# Substitutions in a minibinder against sirohydrochlorin cobaltochelatase

The target was sirohydrochlorin cobaltochelatase from Sulfolobales, possibly a single domain of it.

Target sequence: MLGVLLVLHGSKIPEWKDVGIKYAEYLSKYFSLVEFGFLEFNKPTLSEALSNLLAKGADKIVVVPLLFATGTHFRRDIPRLLGIDNDEKKIRYMGREIEITIADPLGFDEKIGEVLVKRVNETYNKNY

Starting binder sequence: GIEDELFKIFSGSNPTTAEKIVKALVELLKDHFDEPFVEFIAERLLSFLKKGNYKNASTFLSSQFEDEGIDEAEKEKIVRKLAKVKEENQ

The predicted pose of the binder on its target:
């Protein structure tokens, strides 16, 4: 069963958690098992979110960063915070073999670009 | 700090000692985490220790203490108990 783990950066500002929850709800329209986890500041942590997916029967997991890009430290930090080795694509849990793949960050995408254009136009029209 | 102390405890532990350290840790973690998550932590730690990834083990466990907000006195008590288990089994 496919599990989706949405990775959120986290923040001390409460409104950021609400945005992350909305994206997890959006993903739940397309995937039956979705959890979210935070890199920092908020609960659940990445390891807690992963544990929840495993307890719910996931055996193939796609980790999806809701982030613009990853640096060298970030690529190393996600496996560490998940509790897996950098080169470990398979773990065992309660006698099951689990496959974990980390998706690329958002990077450039025309759909993201369309949102940016919309924000510019809305802000310009409101103030000018 | 606690991460460094955990690194010293984990480093160089033979497989039997590593299992005993993790078994003792499981009992201590039950005071702070639900049992399924304790089992998850234990399985990940044993995987790191069997591969000799002592830094990953210490970092992972230390992060669980910090994320749960376990105070420094309780962390030191846990570390002391794990160190005793290592000494008794080497």
């Amino acid at each position: 069963m496919l599990g989706v783990l949405l990775v959120l950066h986290g923040s001390k500002i409460p409104e950021w958690k609400d945005v992350g929850i909305k994206y997890a709800e959006y993903l739940s329209k397309y995937f039956s098992l979705v959890e979210f986890g935070f890199l920092e500041f908020n609960k659940p942590t990445l390891s807690e979110a992963l544990s929840n997916l495993l307890a719910k029967g996931a055996d193939k997991i796609v980790v999806v960063p809701l982030l613009f890009a990853t640096g060298t430290h970030f690529r190393r930090d996600i496996p560490r915070l998940l509790g897996i080795d950098n080169d470990e694509k398979k773990i065992r849990y309660m006698g099951r073999e689990i496959e974990i793949t980390i998706a690329d960050p958002l990077g450039f995408d025309e759909k993201i670009g369309e949102v940016l254009v919309k924000r510019v136009n809305e802000t310009y029209n409101k103030n000018y | 700090g606690i991460e460094d102390e955990l690194f010293k405890i984990f480093s160089g532990s033979n497989p039997t000692t590593a299992e005993k350290i993790v078994k003792a840790l499981v009992e201590l973690l039950k005071d702070h985490f639900d049992e399924p998550f304790v089992e998850f932590i234990a399985e990940r730690l044993l995987s790191f220790l069997k591969k000799g990834n002592y830094k990953n083990a210490s970092t992972f466990l230390s992060s669980q203490f910090e994320d749960e907000g376990i105070d420094e006195a309780e962390k030191e008590k846990i570390v002391r108990k794990l160190a005793k288990v290592k000494e008794e089994n080497q």

All structures and effects on binding were computed by prediction, and none was measured.

## Candidate 1

With isoleucine in place of Pro36, in the binder's third helix, predicted affinity stayed about level with the starting design. Neither version had a reliable pose on the target, so there were no contacts to compare. The starting design remained the baseline.

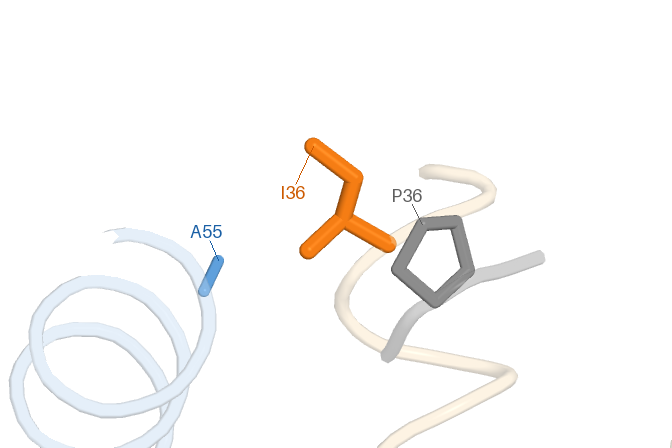
Isoleucine in place of Pro36 near target Ala55, with the old side chain gray, the new one orange and target residues blue. Throughout, dashed lines are the polar contacts of just the one model drawn; the text follows the consensus of the predictions, so the two can differ.

## Candidate 2

With aspartate in place of Glu43 and tyrosine in place of Ser47, both in the binder's third helix, predicted binding improved. A defined pose emerged. Asp43 lay against target Tyr93 and hydrogen-bonded to the backbone of target Met94. Tyr47 hydrogen-bonded to target Glu88 and rested against both it and Ile91, as suits a large ring tipped with a hydroxyl. Neither substitution could be credited alone, and both entered the baseline.

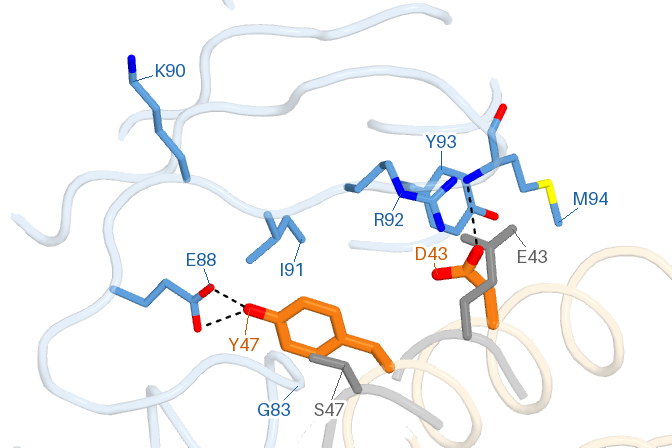
Aspartate in place of Glu43 and tyrosine in place of Ser47, with target Glu88, Ile91, Tyr93 and Met94.

## Candidate 3

Glutamine in place of Arg44 (third helix), together with alanine in place of Thr59 (fourth helix), was predicted to weaken binding. Binder Arg44 had hydrogen-bonded to the backbone of target Gly83 and Arg92, while Thr59 had leaned on target Arg80. Both replacements were shorter and no dependable pose remained, but their effects could not be separated.

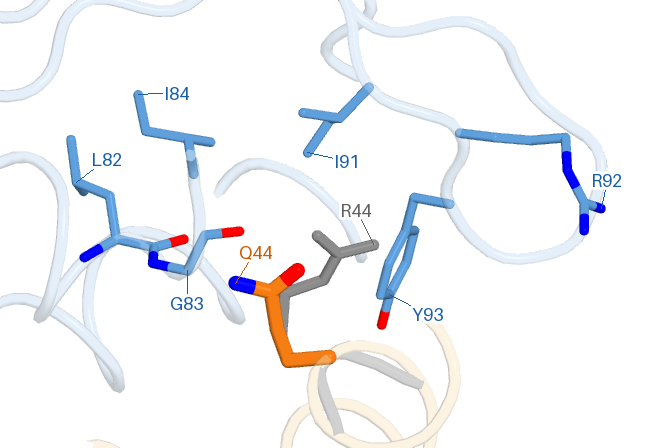
Glutamine in place of Arg44, overlaid on the earlier design's pose, with target Gly83, Ile91 and Arg92.

## Candidate 4

The variant with leucine in place of Phe37, in the binder's third helix, was expected to bind less well. The ring had covered Ser47, Glu48 and Ser51 on a target helix. With leucine the pose became uncertain, suggesting that this patch needed a broad, flat side chain as well as a hydrophobic one.

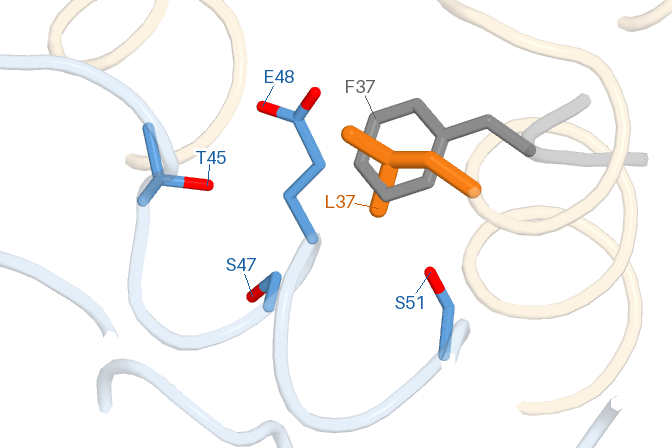
Leucine in place of Phe37, with target Ser47, Glu48 and Ser51.

## Candidate 5

The prediction for lysine in place of binder Arg44 was a large loss of affinity. Lysine kept the positive charge, yet the model no longer settled on a pose. Charge alone was apparently insufficient: arginine's flat guanidinium group can donate hydrogen bonds across a wider span, which may have suited the backbone of target Gly83 and Arg92.

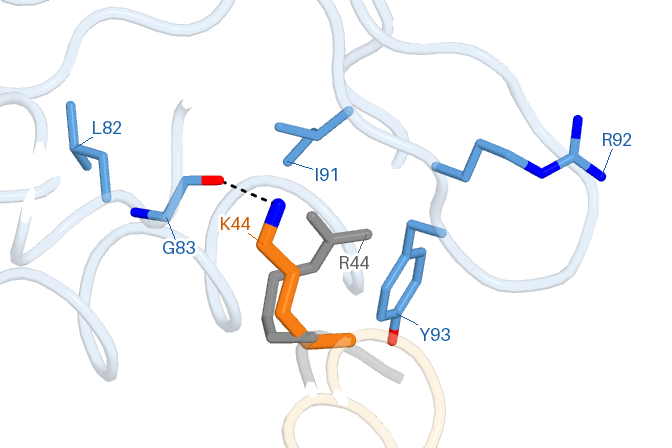
Lysine in place of Arg44, with target Gly83, Ile91 and Arg92.

## Candidate 6

Glutamate in place of binder Asp43, combined with methionine in place of Arg44, seemed to diminish predicted affinity. No clear pose survived. Glutamate restored the longer starting residue beside target Tyr93 and Met94, and methionine could not donate arginine's hydrogen bonds to the target backbone. Either change could have been responsible.

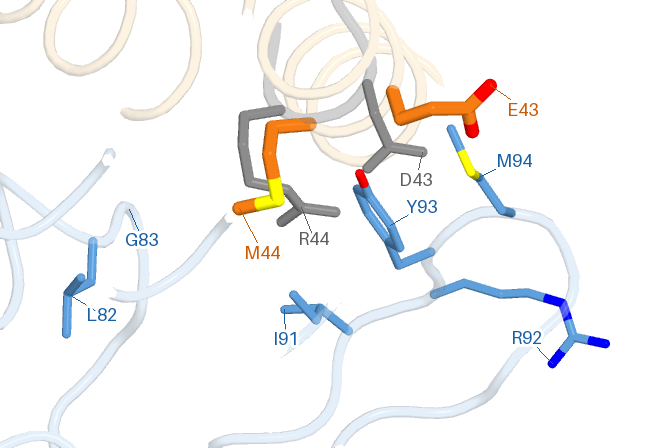
Glutamate in place of Asp43 and methionine in place of Arg44, with target Gly83, Arg92, Tyr93 and Met94.

## Candidate 7

With serine in place of binder Asp43, predicted affinity fell below the baseline. The binder's placement became unreliable. Serine can form hydrogen bonds, but it is shorter and uncharged, and may not have reproduced aspartate's fit against target Tyr93 and the Met94 backbone.

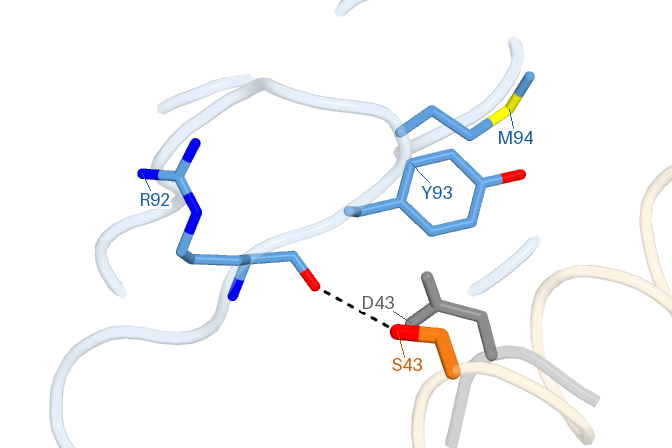
Serine in place of Asp43, with target Arg92, Tyr93 and Met94.

## Candidate 8

After asparagine was put in place of Ser63, in the binder's fourth helix, modelled binding was reduced. Serine had only grazed target Leu81, so its contacts did little to explain why the pose was lost. A larger polar group may have fitted poorly beside the leucine.

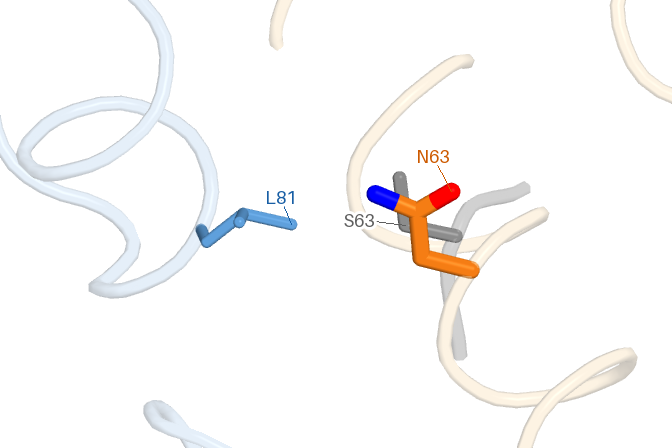
Asparagine in place of Ser63, with target Leu81.

## Candidate 9

Tyrosine in place of binder Pro36 was predicted to weaken binding. Proline had made only glancing contact with target Ser51, and the variant had no well-defined pose. That contact hardly accounted for the result, although proline's rigid ring may have helped shape this end of the third helix.

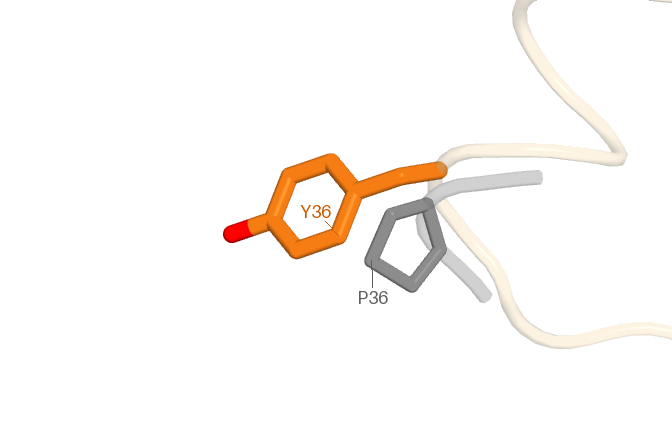
Tyrosine in place of Pro36, with no target residue close enough to be drawn.

## Candidate 10

The variant with alanine in place of Lys51, in the binder's third helix, was expected to bind more weakly. Lysine had formed salt bridges with Asp85 and Glu88 in an acidic target loop. Alanine offered neither the charge nor the reach, a likely reason why no stable pose was found.

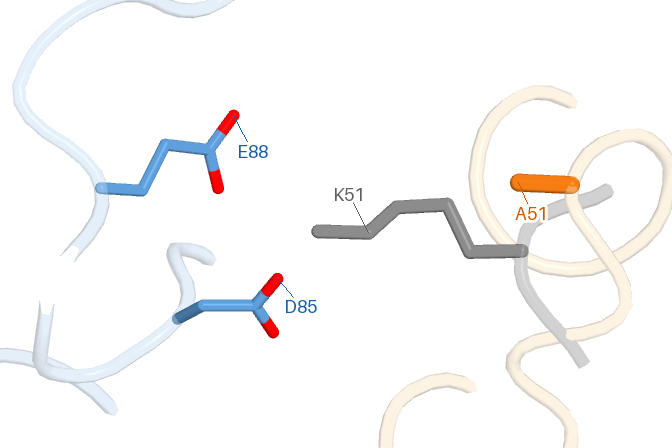
Alanine in place of Lys51, with target Asp85 and Glu88.

## Candidate 11

The prediction for tyrosine in place of Asp43 with glutamate in place of Asp67, in the binder's third and fourth helices, was a large loss of affinity. Asp43 had engaged target Tyr93 and Met94, and Asp67 had rested on target Thr45. Both side chains grew and the pose became indeterminate. Crowding was plausible, but could not be assigned to either site.

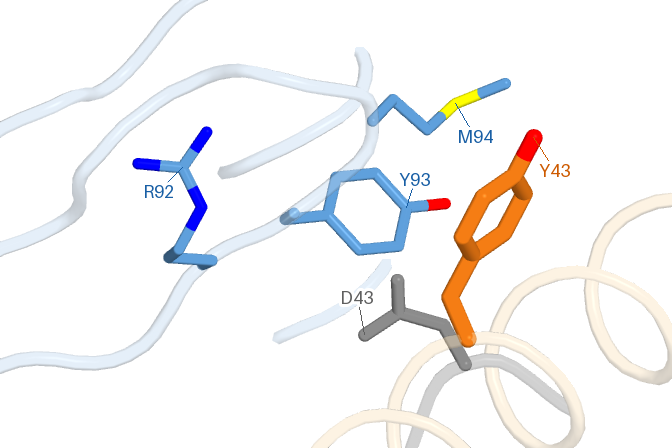
Tyrosine in place of Asp43, with target Arg92, Tyr93 and Met94.

## Candidate 12

Leucine in place of binder Arg44, together with histidine in place of Tyr47, seemed to diminish predicted affinity sharply. The variant lacked a credible pose. Leucine's side chain could not hydrogen-bond to the backbone of target Gly83 and Arg92, and histidine had less reach than tyrosine toward target Glu88 and Ile91. Their separate contributions were unknown.

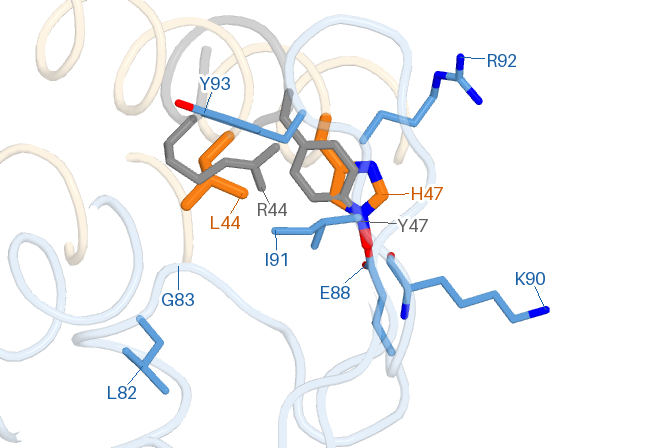
Leucine in place of Arg44 and histidine in place of Tyr47, with target Gly83, Glu88, Ile91 and Arg92.

## Candidate 13

With asparagine in place of Gln64, in the binder's fourth helix, predicted affinity rose above the baseline. Asparagine kept the hydrogen bond to target Ser47 and added one to the backbone of target Leu81, suggesting that the shorter amide was better placed between them.

Contacts also shifted elsewhere. Binder Pro36 settled against target Ser51 and Ala55, and binder Phe40 reached target Leu82. Meanwhile, binder Phe37 stopped packing against target Ser51, and Tyr47 lost its hold on target Glu88. Asn64 was carried into the new baseline.

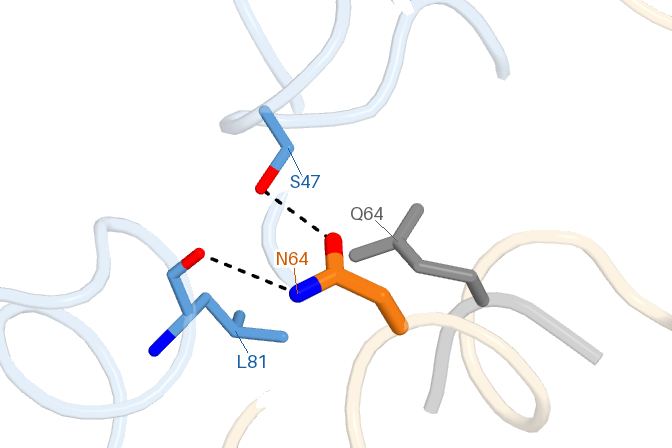
Asparagine in place of Gln64, with target Ser47 and Leu81.

## Candidate 14

With threonine in place of Asp34, in a binder loop, and lysine in place of Phe37, modelled binding was greatly reduced. Asp34 had no consistent target contact, whereas Phe37 had lain on target Ser47 and Glu48. Removing the ring may explain the loss of a defined pose, as with leucine earlier, though an effect of the loop substitution could not be excluded.

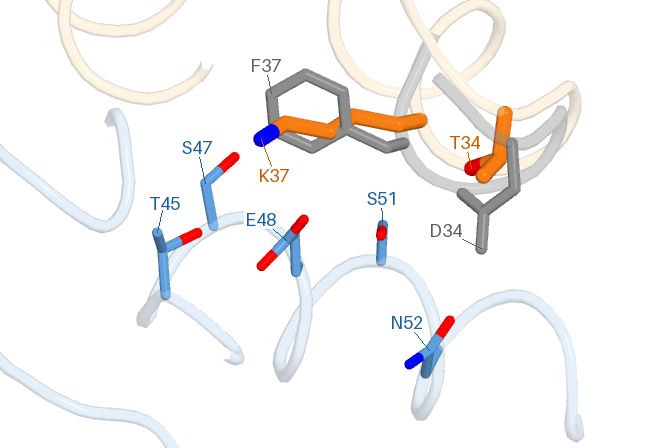
Threonine in place of Asp34 and lysine in place of Phe37, with target Ser47, Glu48 and Ser51.

## Candidate 15

Methionine in place of Phe60, in the binder's fourth helix, was predicted to weaken binding substantially. Phenylalanine had spanned target Leu81, Leu82 and Gly83. Methionine is also hydrophobic, but it left the pose unresolved, suggesting that a rigid, flat ring fitted this stretch better than a flexible chain.

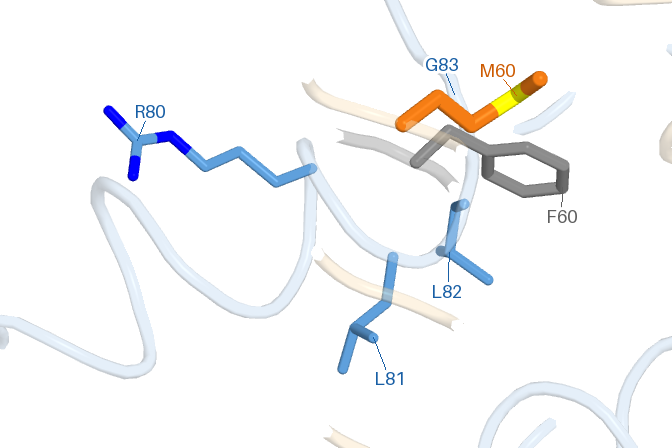
Methionine in place of Phe60, with target Leu81, Leu82 and Gly83.

## Candidate 16

The variant with lysine in place of Thr16 (second helix) and glutamine in place of Arg44 was expected to bind less well. Binder position 16 had no lasting target contact before or after. Gln44 retained arginine's backbone hydrogen bond to target Gly83 and its contact with Ile91, and also bonded to the target Arg92 backbone.

Elsewhere, binder Asp34 gained a hydrogen bond to target Ser51, and binder Phe37 shifted from target Glu48 to Leu50 and Ser51. Binder Phe40 lost contact with target Ser51, and binder Glu68 lost a backbone hydrogen bond to target Lys43. These mixed changes gave no clear explanation for the decline.

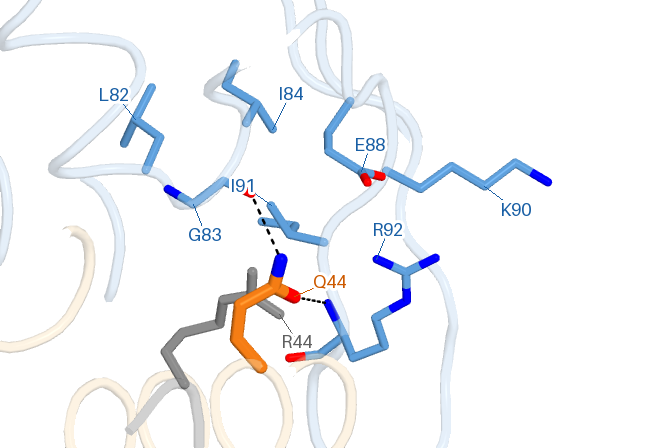
Glutamine in place of Arg44, with target Gly83, Ile91 and Arg92.

## Candidate 17

The prediction for lysine in place of binder Phe60 was a large loss of affinity. No trustworthy pose remained. Like methionine, lysine lacked the ring that had covered target Leu81, Leu82 and Gly83, and it also brought a charge to a largely nonpolar patch.

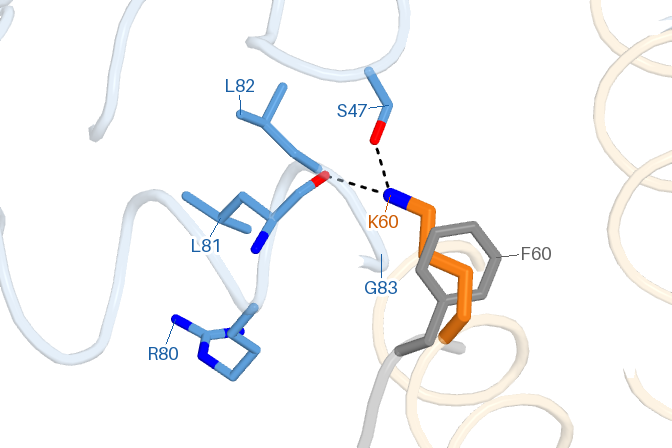
Lysine in place of Phe60, with target Leu81, Leu82 and Gly83.

## Candidate 18

Leucine in place of binder Arg44, combined with glutamate in place of Asp67, seemed to diminish predicted affinity severely. Arg44 had engaged target Gly83 and Ile91, and Asp67 had touched target Thr45 and Leu81. The variant could not be placed with confidence. Each substitution had already appeared in a much poorer candidate, but neither was tested alone.

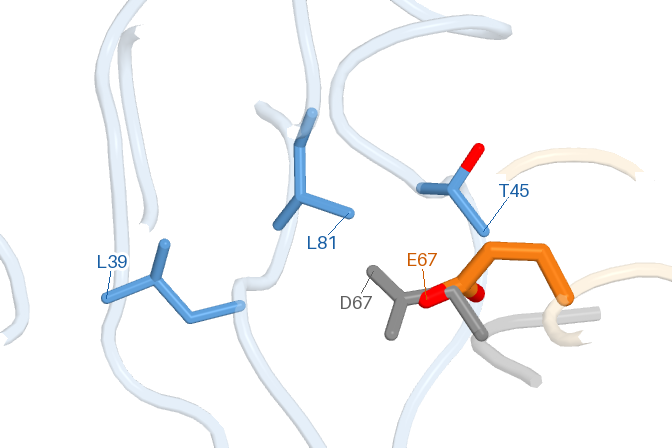
Glutamate in place of Asp67, with target Leu39, Thr45 and Leu81.

## Candidate 19

With lysine in place of binder Asp67, predicted affinity rose far above the baseline. Lysine gave up the contact with target Thr45 but stayed against Leu81. It also formed a salt bridge with target Glu40 and a hydrogen bond to the backbone of target Leu39. A long, positive side chain probably suited this acidic loop better than a short, negative one. Although binder Glu68 lost its backbone hydrogen bond to target Lys43, Lys67 was carried forward.

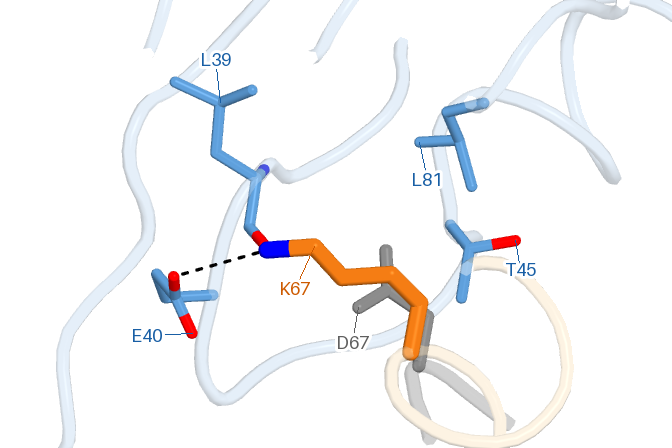
Lysine in place of Asp67, with target Leu39, Glu40, Thr45 and Leu81.

## Final design

Candidate 19 was the best overall, combining Asp43, Tyr47, Asn64 and Lys67. It had a confidently modelled interface and was predicted to bind far better than the starting design.

Final binder sequence: GIEDELFKIFSGSNPTTAEKIVKALVELLKDHFDEPFVEFIADRLLYFLKKGNYKNASTFLSSNFEKEGIDEAEKEKIVRKLAKVKEENQ

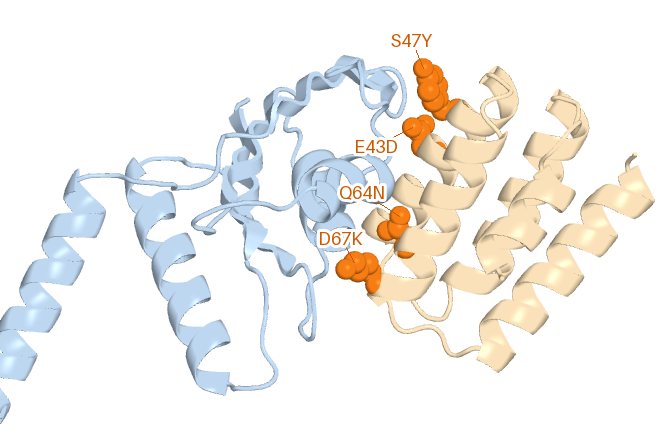
The final complex, with the target pale blue, the binder pale orange and side chains that differ from the start as orange spheres.

## What the predictions favored

The binder's third and fourth helices carried the modelled interface. The predictions favored aromatic rings at binder position 37, against the target helix at Ser47 and Glu48, and at position 60, over target Leu81 to Gly83. Binder Phe40, never substituted, lay among target Leu50, Leu54, Leu82 and Tyr93.

Polar positions favored particular lengths and shapes. Binder Asp43 and Arg44 engaged the target backbone at Met94, Gly83 and Arg92, while the short amide of binder Asn64 linked target Ser47 and Leu81. A long, positive side chain was preferred at binder position 67, facing target Glu40. Binder Tyr47 and Lys51 had earlier engaged the target's acidic loop around Glu88, but neither kept a steady contact in the final model.

The predictions argued against flexible replacements for Phe37 or Phe60, bulkier residues at Pro36 or Ser63, trimming Asp43 or Lys51, and an acid at position 67. Similar chemistry was no safeguard: even lysine in place of Arg44 was expected to weaken binding greatly.